Substitutions in a nanobody against an EF-hand domain-containing protein

The target was an EF-hand domain-containing protein from Pseudomonadota.

Target sequence: MYSKVDLAMDLERTLARGFDVFRISKVVFDIYQDHGLEITASMDQVLLTLMAMEEGKEFELTESEFLALISKVKAM

Starting nanobody, numbered sequentially along the chain: EVQLVESGGGLVQPGRSLTLSCAASGSTFGFVFTGWYRQAPGKQRELVAAIILDIHKYADSVKGRFTISRDNAKNSIYLQMNSLRPEDTALYYCARLERRGGVNLYWGQGTQVTVSS

This is the structural model for those sequences.
Amino acid sequence: MYSKVDLAMDLERTLARGFDVFRISKVVFDIYQDHGLEITASMDQVLLTLMAMEEGKEFELTESEFLALISKVKAM
Amino acid sequence: EVQLVESGGGLVQPGRSLTLSCAASGSTFGFVFTGWYRQAPGKQRELVAAIILDIHKYADSVKGRFTISRDNAKNSIYLQMNSLRPEDTALYYCARLERRGGVNLYWGQGTQVTVSS
Repeated sequence: MYSKVDLAMDLERTLARGFDVFRISKVVFDIYQDHGLEITASMDQVLLTLMAMEEGKEFELTESEFLALISKVKAM
Repeated sequence: EVQLVESGGGLVQPGRSLTLSCAASGSTFGFVFTGWYRQAPGKQRELVAAIILDIHKYADSVKGRFTISRDNAKNSIYLQMNSLRPEDTALYYCARLERRGGVNLYWGQGTQVTVSS
């Protein structure tokens, strides 16, 4: 099953390739496509936050905020 | 549809404080972005403060003076505005991001804050 650990690993792997808002958004889309029925409410809030970043600068997290978000996912 | 109602605006002297409130209705789940925007006469609407999940963000012009907070039980957000300046005079809107056929920003009618001697 797709867990919070799997989500954190996918986000870390994405960050390892460099911080890129559009790449992160595509990863989020793929997670929904592949695991949508397994997404919990708390995971959904994280994924929506990341997907919204491409909608405008005011929604963008910094790289350090994205790292903090990954830590939050691990602690869920 | 989501309905947002702002309150707490008014006329105050420079250096004083106000607390703005925003109550939301019509929402079924929590929200990923909520915040306060303001628009002064003849200017573009600007972001003042936002909560993105647990991350609190502020415009540079209000850092250290304004604090945004959220009460999920009351489905409400607040803006504590300290050390008010004439430049803070504006119509203040709360805003909320919702997923409705896409990602959409909603806001209310606004509450007027006037800072004047």

All structures and binding changes here were computed predictions, not measurements.

Trial 1 was V32W, in CDR1, where Val32 lay against the target's Gln45, Leu48 and Thr49. The substitution was predicted to diminish binding, and the starting design remained the baseline. The variant could not be placed reliably on the target, perhaps because tryptophan was too bulky to fit against this helix.

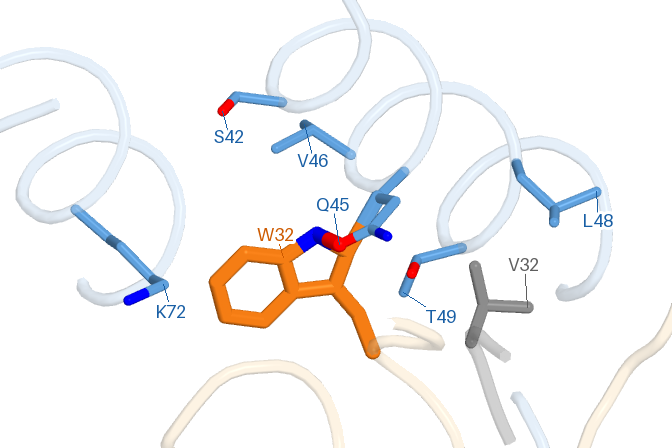
V32W (old side chain gray, new orange), with target Ser42, Gln45, Val46, Leu48, Thr49 and Lys72 in blue. These views use one predicted model apiece and draw its polar contacts as dashes; the text counts only contacts that most of the models share.

Trial 2, F31I, replaced a CDR1 phenylalanine that had no consistent target contact. It came out ahead in the prediction and became the baseline. The backbone of Ile31 hydrogen-bonded to target Gln45. Binder Val32 traded target Gln45 for Ala52, Leu53 reached target Leu69, and Arg99 settled against target Met51, giving up its hydrogen bond to Tyr32 and salt bridge with Asp44. The smaller, branched side chain may have helped indirectly by reseating the loop.

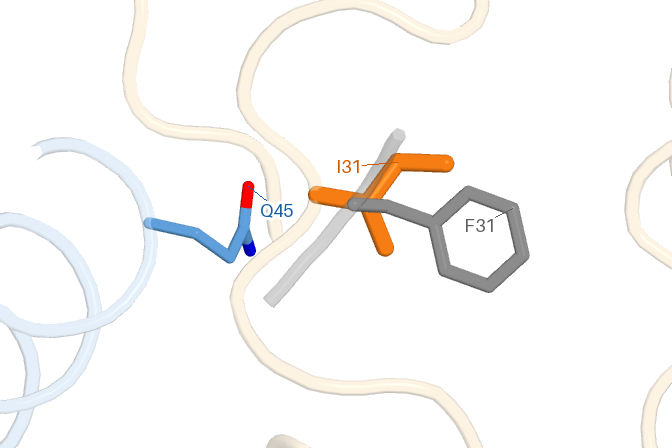
F31I, with target Gln45.

Trial 3 was K57F, in CDR2, where Lys57 formed a salt bridge with target Glu65. The predicted effect was strongly negative, so lysine stayed. No dependable complex emerged, but a phenyl ring cannot pair with a carboxylate, which probably contributed.

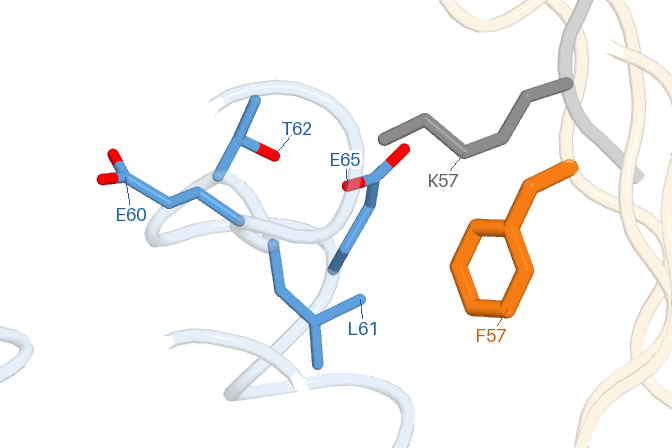
K57F, with target Glu60, Leu61, Thr62 and Glu65.

Trial 4, L53N, changed the CDR2 leucine resting on the target's Gln45, Thr49 and Leu69. It fell far behind the baseline in the prediction and was dropped. Its placement was uncertain; the polar amide was probably a poor substitute for leucine's hydrophobic surface.

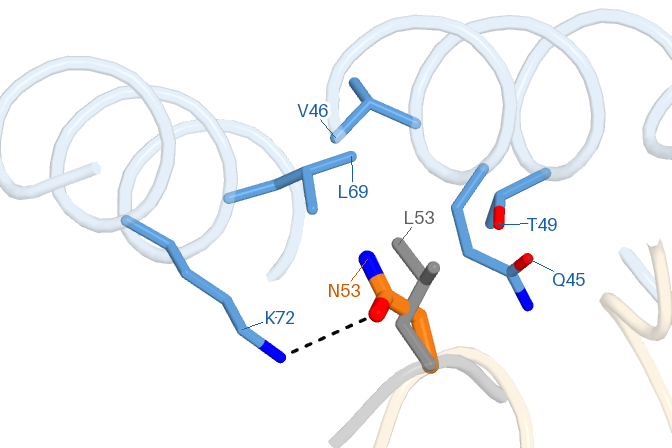
L53N, with target Gln45, Val46, Thr49, Leu69 and Lys72.

Trial 5 was V32L, at the valine that now touched target Leu48, Thr49 and Ala52. It was predicted to diminish binding sharply, and valine was retained. Leu32 kept only the Leu48 contact, and binder Arg99 lost target Met51. Since leucine is also hydrophobic, the likely problem was its extra length or different branching.

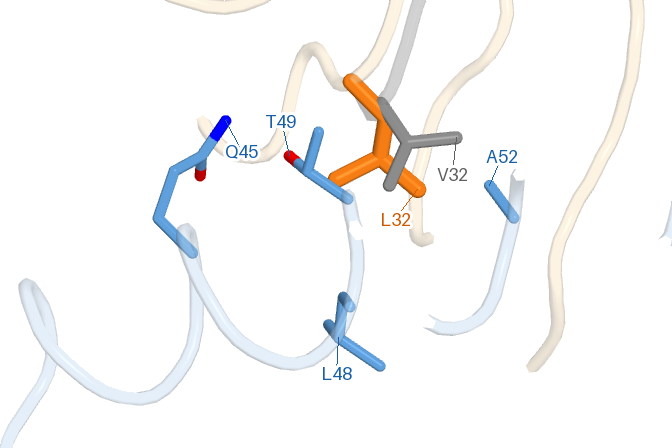
V32L, with target Gln45, Leu48, Thr49 and Ala52.

Trial 6, V32Q, replaced the same valine beside target Leu48, Thr49 and Ala52. The predicted effect was strongly negative, leaving the baseline unchanged. The model gave no trustworthy arrangement. Glutamine, longer and polar, may have suited neither the space nor its largely nonpolar lining.

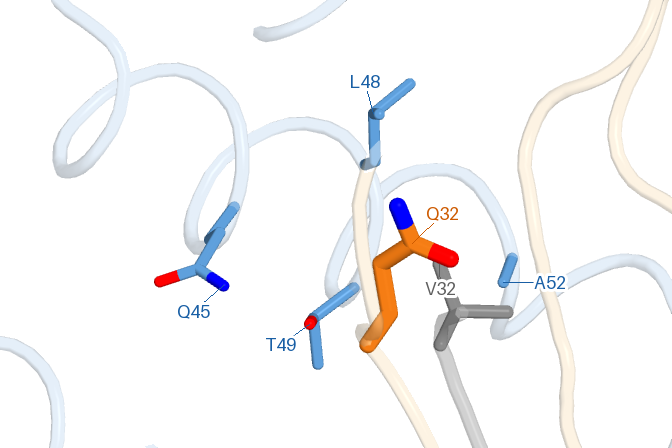
V32Q, with target Gln45, Leu48, Thr49 and Ala52.

Trial 7 was I52W, in CDR2, where Ile52 sat against target Phe59 and Leu61. The variant came out far behind in the prediction and was set aside. Its contacts could not be assigned reliably, though the large indole plausibly crowded this hydrophobic patch.

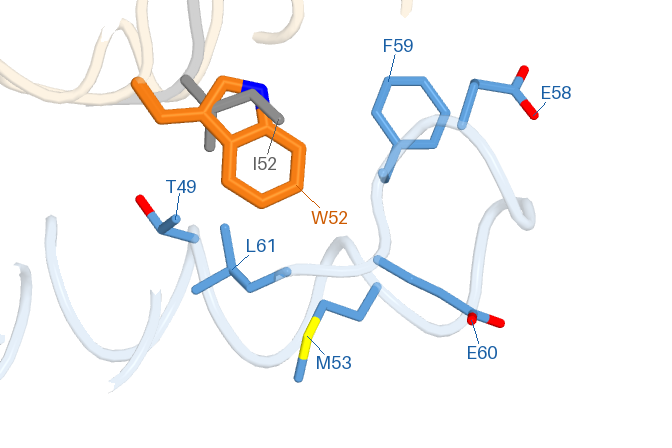
I52W, with target Thr49, Met53, Glu58, Phe59, Glu60 and Leu61.

Trial 8, K57Y, exchanged the lysine paired with target Glu65. Predicted binding dropped steeply, and the baseline held. The binding mode was unresolved. Tyrosine can donate a hydrogen bond but, like phenylalanine, lacks the positive charge that seemed to matter here.

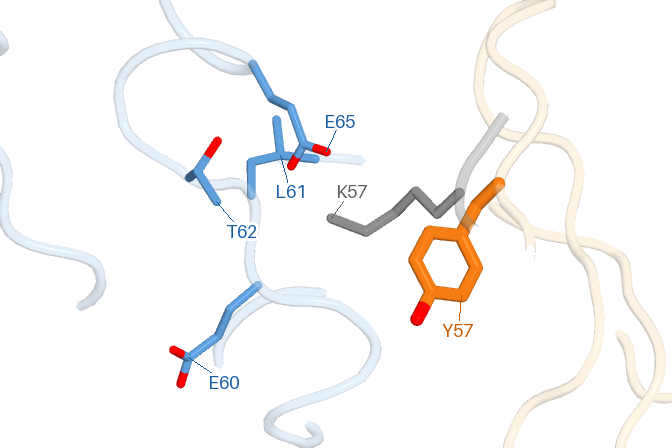
K57Y, with target Glu60, Leu61, Thr62 and Glu65.

Trial 9 was F33E, at a CDR1 phenylalanine that leaned on target Phe59. It was predicted to diminish binding greatly and was not kept. No well-defined complex resulted. Losing the aromatic contact and bringing a negative charge near target Glu58 could both have been costly.

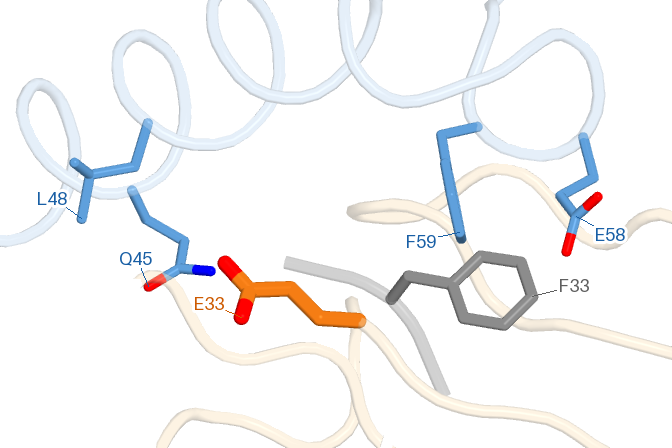
F33E laid onto the baseline's pose, with target Gln45, Leu48, Glu58 and Phe59.

Trial 10 applied V32W to the baseline carrying Ile31, in which Val32 contacted target Leu48, Thr49 and Ala52. It came out far behind in the prediction, so valine stayed. The nanobody again had no reliable placement, suggesting that F31I had not made room for a large ring.

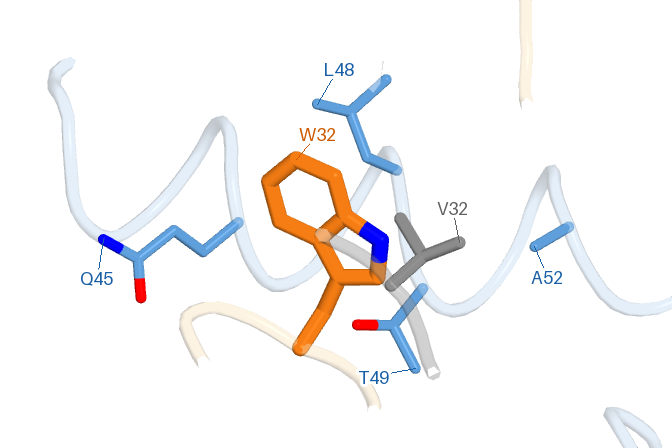
V32W, with target Gln45, Leu48, Thr49 and Ala52.

Trial 11, L97V, shortened a CDR3 leucine that touched target Phe59. The predicted effect was large and negative, and leucine was retained. The modelled complex was too uncertain to interpret, but valine may have been too short to reach the ring.

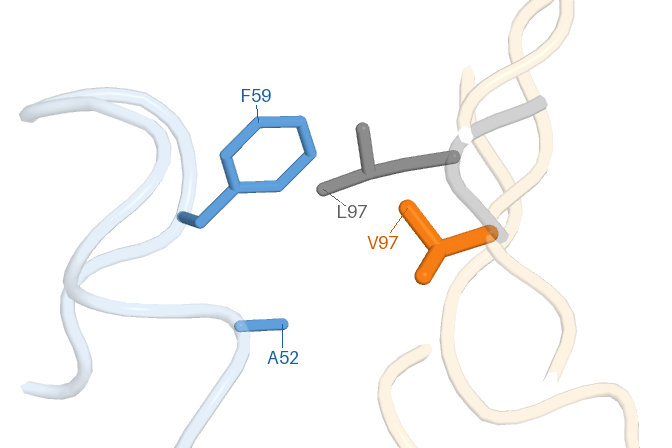
L97V, with target Ala52 and Phe59.

Trial 12 was L53V, at the leucine spanning target Gln45, Thr49 and Leu69. It trailed the baseline by a wide margin in the prediction and was discarded. No clear binding mode emerged. Together with L53N, this suggested that the position needed leucine's shape and reach, with hydrophobicity alone being insufficient.

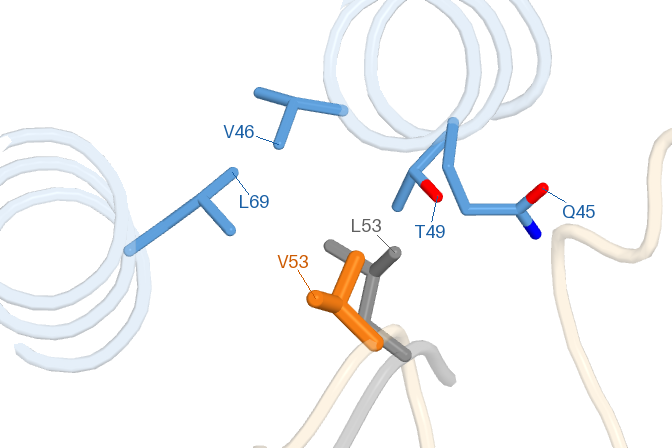
L53V, with target Gln45, Val46, Thr49 and Leu69.

Trial 13, R99M, replaced the CDR3 arginine lying against target Met51. It was predicted to boost binding greatly and joined F31I in the baseline. Met99 touched target Leu48, Met51 and Ala52, while binder Ile55 lost contact with target Leu61. Arginine had already lost its salt bridge, so a flexible, uncharged side chain probably suited this nonpolar helix face better.

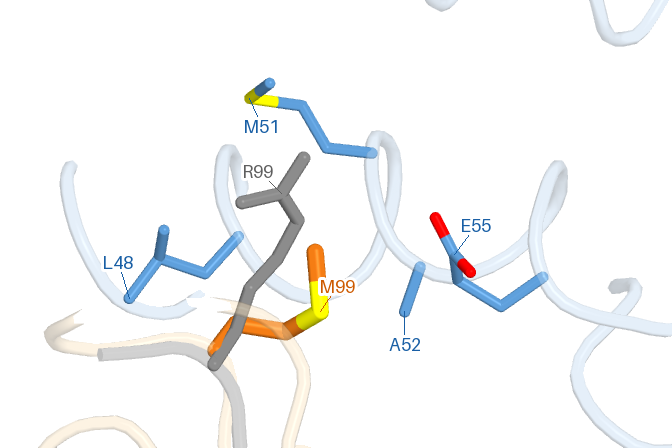
R99M, with target Leu48, Met51, Ala52 and Glu55.

Trial 14 was G30F, at a CDR1 glycine that only grazed target Gln45 and Leu48. The predicted effect was negative, and glycine stayed. Phe30 rested on target Leu48, but binder Met99 lost target Met51. The ring may have disturbed neighboring packing, or the loop may have needed glycine's flexibility.

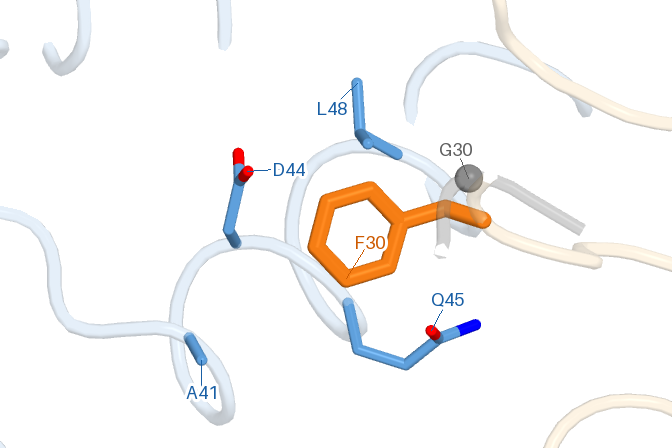
G30F, with target Ala41, Asp44, Gln45 and Leu48.

Trial 15, I52F, changed the isoleucine contacting target Phe59 and Leu61. It came out far behind in the prediction and was not carried forward. Phe52 kept those partners and added target Thr49, while binder Ile55 and Lys57 gained packing against target Leu61 and Glu65, respectively. However, binder Leu53 left target Thr49 and Leu69 for Val46, and Val32 lost target Ala52. As suspected for tryptophan, extra bulk seemed to displace well-seated neighbors.

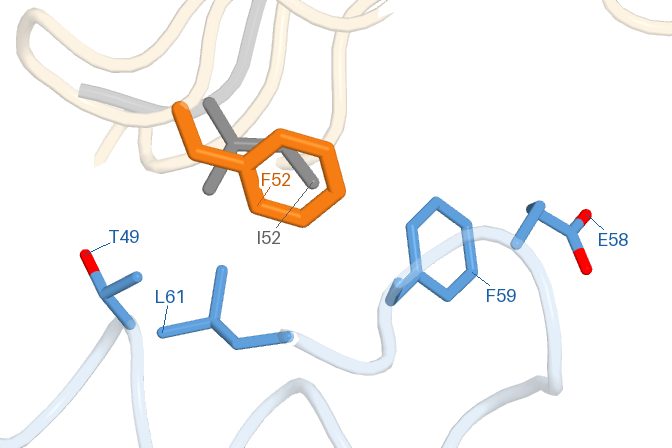
I52F, with target Thr49, Glu58, Phe59 and Leu61.

Trial 16, E98R, reversed the charge of a CDR3 residue with no persistent target contact. The predicted effect was positive, and the substitution entered the baseline. Arg98 made no lasting contact either, but binder Arg100 gained a salt bridge with target Asp44 and packing against Leu48. Binder Met99 reached target Glu55, while Val32 lost target Ala52. The benefit was probably indirect, through a shifted loop or a better charge match to this acidic surface.

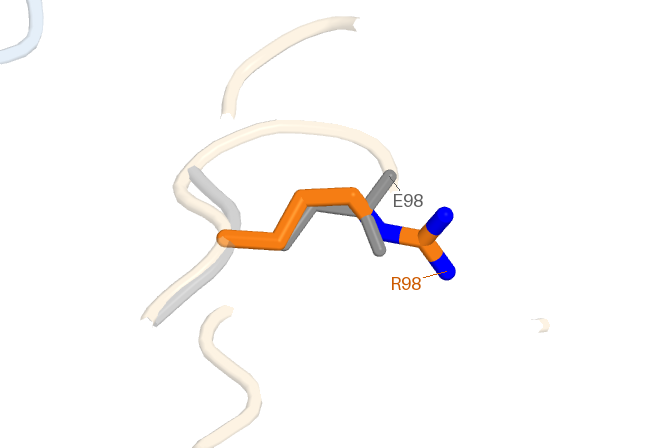
E98R, with no target residue close enough to be drawn.

The best design overall carried F31I+E98R+R99M. It came out far ahead of the start in the prediction, with a confidently modelled interface.

Final sequence: EVQLVESGGGLVQPGRSLTLSCAASGSTFGIVFTGWYRQAPGKQRELVAAIILDIHKYADSVKGRFTISRDNAKNSIYLQMNSLRPEDTALYYCARLRMRGGVNLYWGQGTQVTVSS

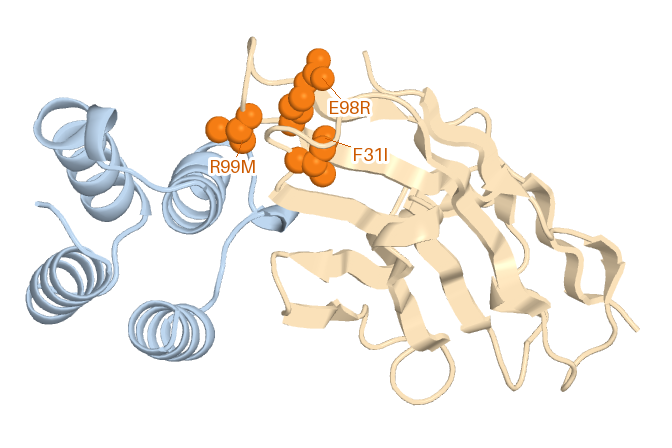
The final complex, with the target pale blue, the binder pale orange and the side chains of F31I+E98R+R99M as orange spheres.

The predictions favored closely fitted hydrophobic side chains at the center of the interface. Along the target helix bearing Leu48, Thr49, Met51 and Ala52, that meant the binder's small Val32, flexible Met99 and Leu53, which also reached target Leu69. Around target Phe59 and Leu61, it meant the binder's aromatic Phe33 and aliphatic Ile52 and Leu97.

Around that center, they favored complementary polar groups: binder Lys57 with target Glu65, and binder Arg100 with target Asp44. Binder Asp54 and Tyr37 paired with target Lys72 and Glu58, respectively, though they, like Arg100, were never varied. The binder's Ile31 and Arg98 appeared to help by positioning the loops.

The changes to avoid, according to the predictions, were larger side chains at binder positions 30, 32 and 52, shorter ones at 53 and 97, a polar amide at 53, an acid at 33, and an uncharged aromatic in place of Lys57.